User: What is the target, and where does the binder sit on it?

Advisor: The target is a bacterial DUF86 domain-containing protein. The site is made of helices and neighboring loops, with both nonpolar and polar side chains. Every structure and binding outcome discussed here comes from computation, and none from measurement.

User: The binder is a 94-residue minibinder.

Target sequence: MSPHDRIRLQHMADAIDAALRFVRGRAPADLETDEMLLFALVRAIEVVGEAASKVTMEGRAAANLPWAAVVGMRNRLVHAYFDINRDILWTTVTESLPQLRRIIGATLASTEDGS

Starting binder sequence: SEEEEAEEAEAALTQALMFVHFLTLILFPNVDPKDPDSFKKLVKEIADGIEGNEEYKEVVKEVGEEQLKKDPGDYSAFRKAIEKRMKEAHAASQ

What happens with binder Phe22 to Val?

Advisor: Phe22 sits on binder helix 1, against target Ala69, Val70 and Met73. The mutant is disfavored by the calculation, so the starting design remains the current lead. No reliable bound arrangement emerges, perhaps because valine is too short to fill the ring's space.

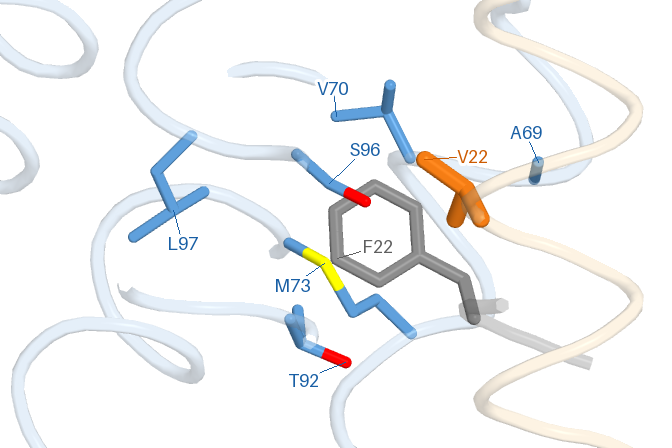
Binder Phe22 to Val, with the old side chain gray, the new one orange, and target residues, including Ala69, Val70 and Met73, blue. Each close-up shows one of several predicted models, with close polar atoms joined by dashes; the discussion ignores those that don't recur across predictions.

User: What about Thr24 to Met together with Arg79 to Val?

Advisor: Thr24, on helix 1, has no consistent target contact, and Arg79, on helix 4, only grazes target Thr91. The modelled interaction gets much stronger, and this mutant becomes the current lead. Met24 rests on target Ile88, while Val79 makes no lasting contact. Binder Phe22 also gains target Leu97, and binder Leu25 gains target Ile84 and Leu89. A broader nonpolar interface is a plausible reason, though neither mutation can be credited alone.

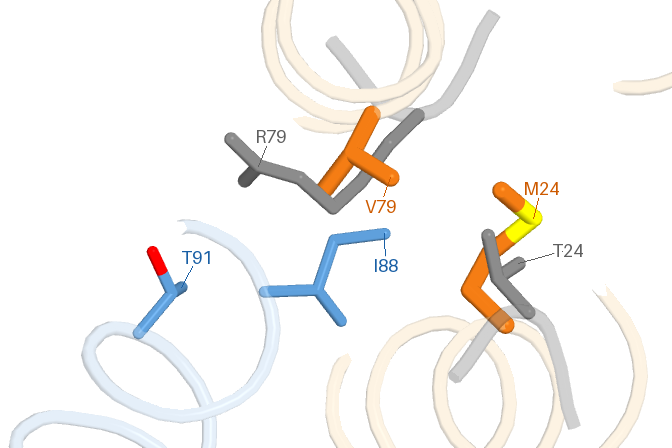
Binder Thr24 to Met and Arg79 to Val, with target Ile88 and Thr91.

User: And Met24 to Glu?

Advisor: Met24 lies against target Ile88. Glutamate is predicted to impair binding severely, so methionine stays. The binder has no dependable placement, probably because a charged group suits that hydrocarbon surface poorly.

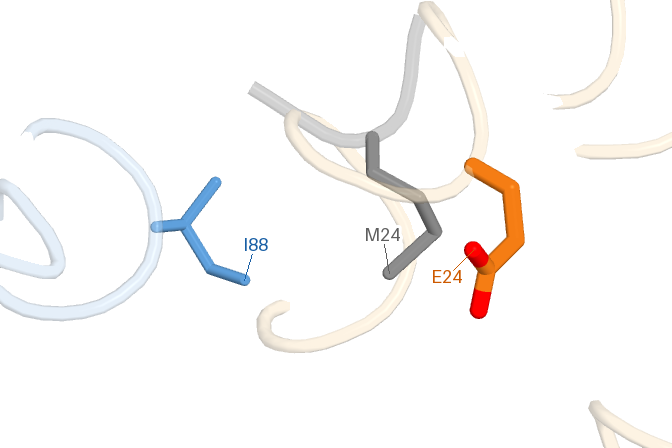
Binder Met24 to Glu, beside target Ile88.

User: How does Leu17 to Asp fare?

Advisor: Leu17, on helix 1, just brushes target Ser96. The mutation is computed to be highly unfavorable and is dropped. Asp17 skims target Gln99, binder Phe28 gains target Ile88, and binder Ser76 loses a hydrogen bond to target Asp87. These shifts hardly explain so large an effect. Aspartate may destabilize the helix or put a charge somewhere partly buried.

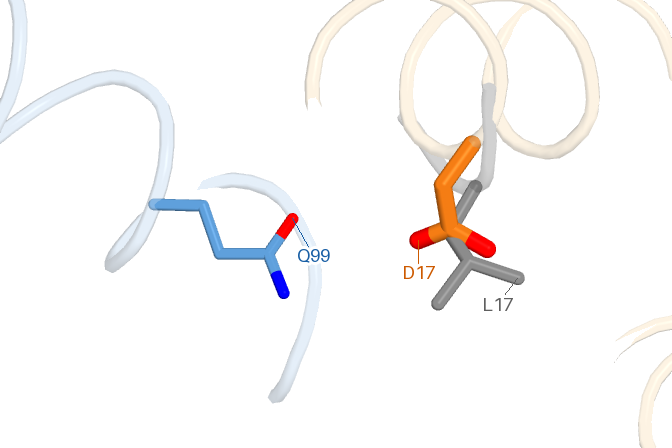
Binder Leu17 to Asp, near target Gln99.

User: What does Phe22 to Tyr do?

Advisor: In the current lead, Phe22 is surrounded by target Pro66, Ala69, Val70, Met73, Thr92, Ser96, Leu97 and Leu100. Tyrosine is expected to hurt greatly, and phenylalanine is retained. The prediction settles on no trustworthy complex. The added hydroxyl likely lacks room or a hydrogen-bond partner in this mostly nonpolar pocket.

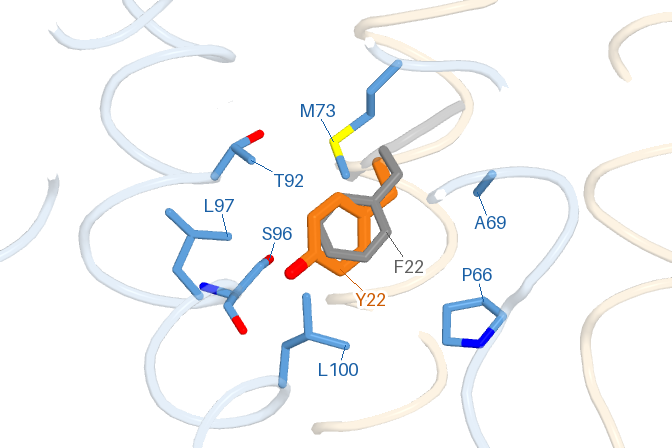
Binder Phe22 to Tyr, among target residues including Pro66, Met73, Leu97 and Leu100.

User: And Met18 to Thr?

Advisor: Met18 stretches from helix 1 across target Pro66, Ser96, Gln99 and Leu100. The modelled interaction gets much weaker, so the current lead stands. Thr18 reaches only target Pro66 and Leu100, while binder Phe22 loses target Pro66 and binder Phe28 loses target Asn85. A short, branched side chain apparently cannot cover what flexible methionine does.

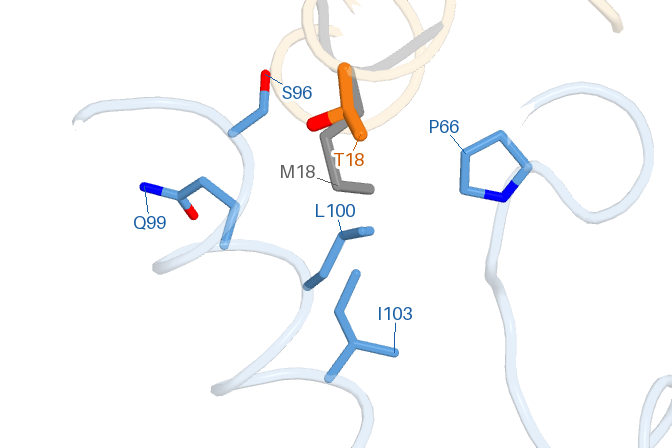
Binder Met18 to Thr, with target Pro66, Ser96, Gln99, Leu100 and Ile103.

User: What about Phe28 to Val?

Advisor: Phe28, on helix 1, leans on the target loop at Asp83, Ile84 and Asn85. Valine is predicted to improve binding and joins the current lead. It touches target Ile88 instead, while binder Pro29 gains target Asp83 and binder Phe22 loses target Leu97. A compact side chain on a nonpolar neighbor may fit better than a bulky ring on a largely polar loop.

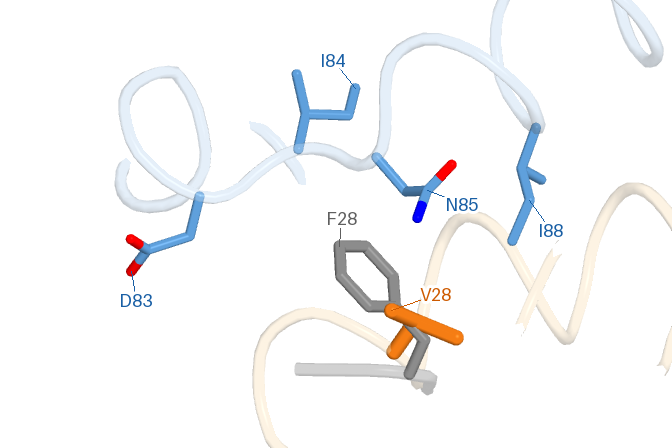
Binder Phe28 to Val, with target Asp83, Ile84, Asn85 and Ile88.

User: How about Leu25 to Tyr with Pro29 to Tyr?

Advisor: Both are on helix 1. Leu25 nestles among target Ile45, Leu77, Ile84, Ile88, Leu89 and Thr92, and Pro29 meets target Ala80 and Asp83. The calculation disfavors the pair, which is set aside. Tyr25 contacts target Ile45, Arg76 and Leu89, and Tyr29 contacts target His79. Binder Ile26 trades target Arg76 for Ala69. Tyrosine may fit leucine's nonpolar hollow poorly, but either mutation could be responsible.

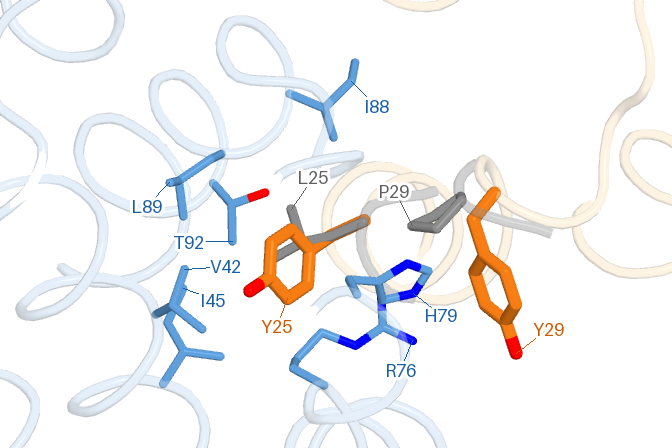
Binder Leu25 to Tyr and Pro29 to Tyr, with target residues including Ile45, Arg76, His79 and Leu89.

User: And Phe19 to Tyr with Ile26 to Leu?

Advisor: On helix 1, Phe19 covers target Pro66 and Ala69, and Ile26 meets target Gly72, Met73 and Arg76. Predicted binding is about the same, and neither mutation is kept. Both new side chains preserve those contacts, though binder Leu25 loses target Ile45. These positions seem to accept close chemical relatives.

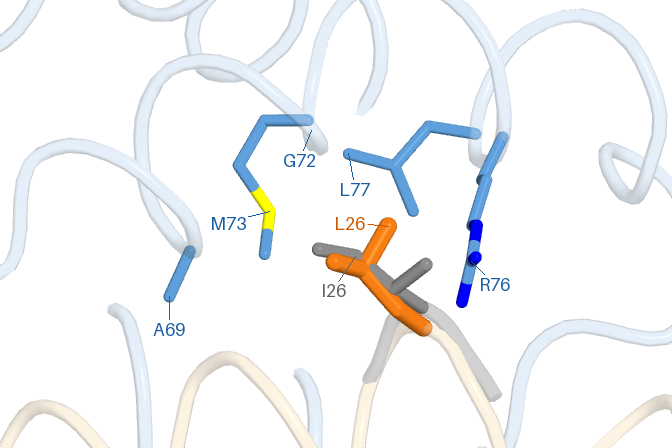
Binder Ile26 to Leu, with target residues including Gly72, Met73 and Arg76.

User: What happens with His21 to Ser plus Pro29 to Trp?

Advisor: His21, on helix 1, lies against target Thr91 and Ser96 and hydrogen-bonds to the latter. Pro29 touches target Ala80 and Asp83. This mutant is strongly disfavored by the calculation and is discarded. Ser21 hydrogen-bonds to target Thr92 and Ser96, and Trp29 rests on target His79 and Asp83. Binder Met18 loses target Ser96, and binder Leu25 loses target Leu77. The cost could come from losing histidine's packing, from adding tryptophan's bulk, or from both.

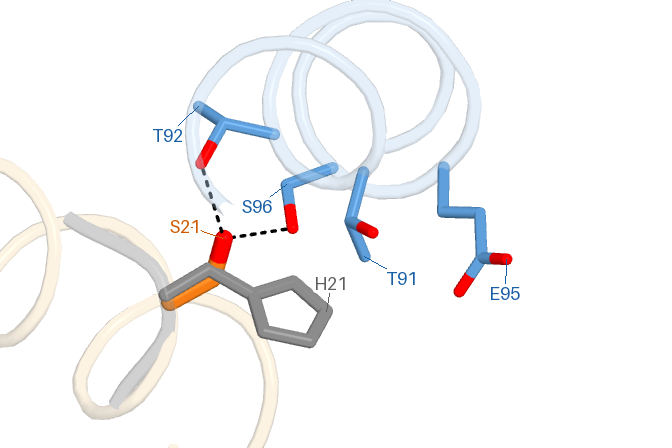
Binder His21 to Ser, with target Thr91, Thr92, Glu95 and Ser96.

User: And Phe22 to Ser?

Advisor: Phe22 fills the pocket lined by target Pro66, Ala69, Val70, Met73, Thr92, Ser96 and Leu100. Serine is predicted to impair binding sharply, so the current lead holds. No convincing bound structure appears, presumably because a small polar side chain leaves the pocket empty.

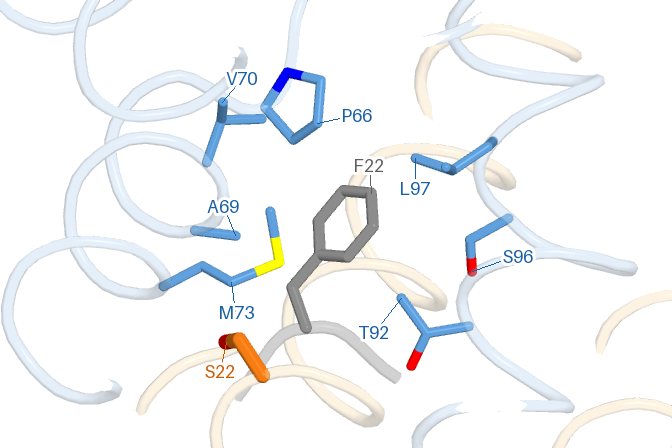
Binder Phe22 to Ser, with target residues including Pro66, Ala69, Val70 and Met73.

User: What does Ser76 to Asp do?

Advisor: Ser76, on helix 4, has only glancing contact with target Asp87. The calculation is essentially indifferent, and serine stays. Asp76 rests against target Asp87, bringing two negative charges together. Water may screen their repulsion, or the added contact may offset it.

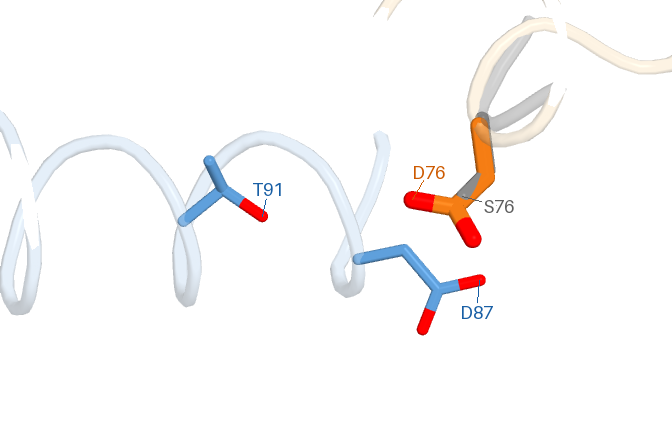
Binder Ser76 to Asp, near target Asp87 and Thr91.

User: How about Gln15 to Leu with Val59 to Ile?

Advisor: Gln15, on helix 1, touches target Asn64 and Leu65 and hydrogen-bonds to the backbone of that asparagine. Val59, on helix 3, has no regular target partner. The modelled interaction hardly changes, so the pair is not carried forward. Leu15 contacts target Asn64, Leu65 and Pro66, while Ile59 stays off the interface. Extra nonpolar contact may make up for the missing hydrogen bond.

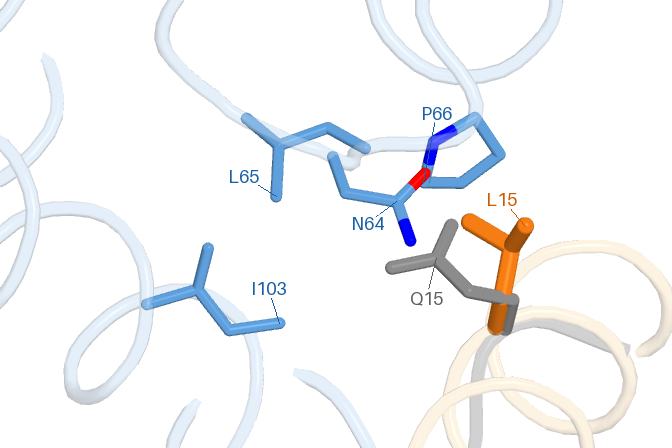
Binder Gln15 to Leu, with target Asn64, Leu65, Pro66 and Ile103.

User: What about Phe22 to Trp?

Advisor: Phe22 occupies its pocket, touching target Pro66, Val70, Met73 and Leu100, among others. Tryptophan is computed to be very unfavorable and is not adopted. It contacts target Ile45, Val70, Met73 and Leu97 and hydrogen-bonds to target Ser96. Among other shifts, binder Gln15 loses both its packing and its hydrogen bond with target Asn64. The larger ring seems to fit only by displacing the helix.

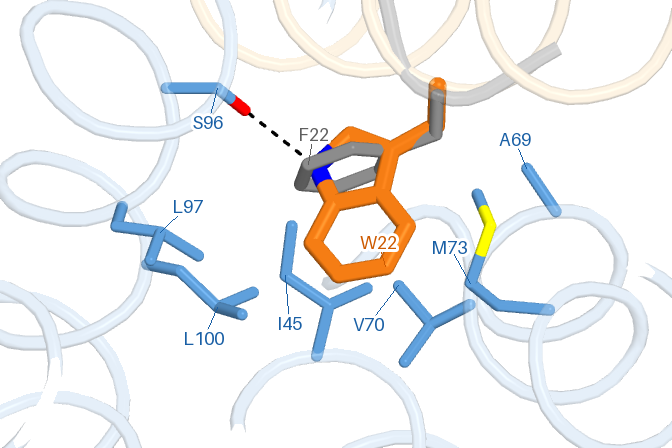
Binder Phe22 to Trp, with target residues including Ile45, Val70, Met73, Ser96 and Leu97.

User: And Phe22 to Ile with Ile26 to Val?

Advisor: Phe22 starts in the same pocket, and Ile26 lies on target Gly72, Met73 and Arg76. The pair is computed to be roughly neutral, leaving the current lead in place. Ile22 keeps target Ala69, Val70, Met73 and Leu100, and Val26 keeps target Gly72 and Met73. Binder His21 gains a backbone hydrogen bond to target Thr92 but loses packing with target Ser96. Isoleucine may supply enough nonpolar bulk at position 22 where valine does not, although those mutants also differ elsewhere.

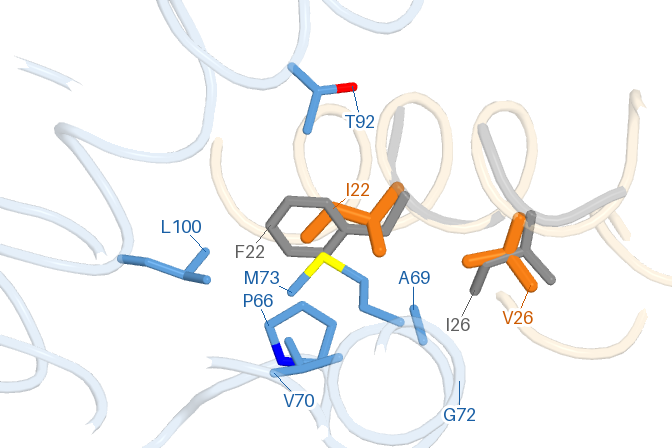
Binder Phe22 to Ile and Ile26 to Val, with target residues including Ala69, Val70, Gly72 and Met73.

User: How do Ala6 to Glu and Glu55 to Lys fare together?

Advisor: Neither Ala6, on helix 1, nor Glu55, on helix 3, has a stable target contact. The mutations are expected neither to help nor to hurt appreciably, and they are left out. The new side chains also stay clear of the target, which probably explains the tolerance.

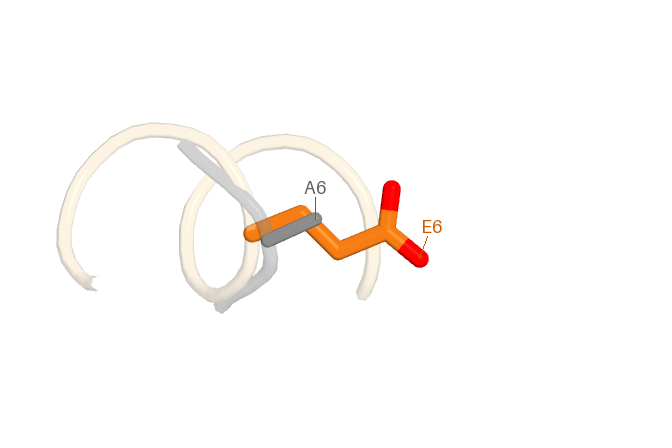
Binder Ala6 to Glu, with no target residue close enough to show.

User: What happens with Phe19 to Thr?

Advisor: Phe19 lies over target Pro66 and Ala69. Threonine is favored by the calculation, and the mutant becomes the current lead. Thr19 only grazes those two residues. Binder Leu23 gains target Ala69, while binder Leu25 loses target Leu77 and binder Pro29 loses target Ala80. The contacts do not clearly explain the gain, though removing the ring may let the helix settle differently.

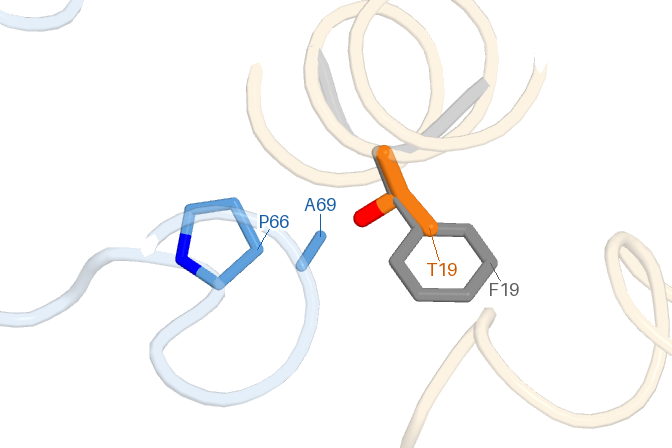
Binder Phe19 to Thr, with target Pro66 and Ala69.

User: Which design comes out best overall?

Advisor: It is the one carrying Phe19 to Thr, Thr24 to Met, Phe28 to Val and Arg79 to Val. Its predicted binding is far better than that of the starting design, and its interface is modelled with confidence.

Final binder sequence: SEEEEAEEAEAALTQALMTVHFLMLILVPNVDPKDPDSFKKLVKEIADGIEGNEEYKEVVKEVGEEQLKKDPGDYSAFVKAIEKRMKEAHAASQ

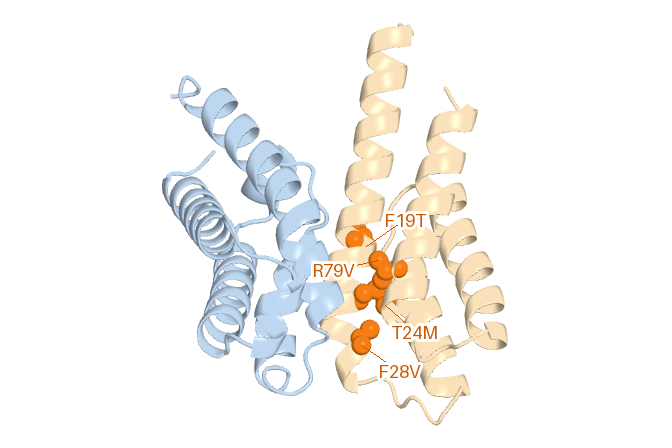
The whole final complex, with the target pale blue, the binder pale orange, and side chains that differ from the start as orange spheres.

User: So what does this target want from a binder?

Advisor: The predictions favor a largely nonpolar face on binder helix 1. At its center, position 22 needs a hydrophobic side chain sized for the pocket around target Val70, Met73 and Leu100. Phenylalanine serves, as does isoleucine alongside binder Val26. Methionine is preferred to threonine at binder position 18, spanning target Pro66 and Leu100. Binder Met24 and a compact Val28 cover target Ile88, and threonine is preferred to phenylalanine at binder position 19.

Binder Leu25 fills the hollow by target Ile45 and Leu89, and binder His21 combines packing with a hydrogen bond to target Ser96. Both look worth keeping, although their replacements are seen only together with an aromatic residue in place of binder Pro29. Binder positions 15, 26 and 76 appear more forgiving.

The calculations argue against valine, serine, tyrosine or tryptophan at binder position 22, and against negative charge at 17 or 24. Large rings at 25 and 29 are also suspect, with less certainty.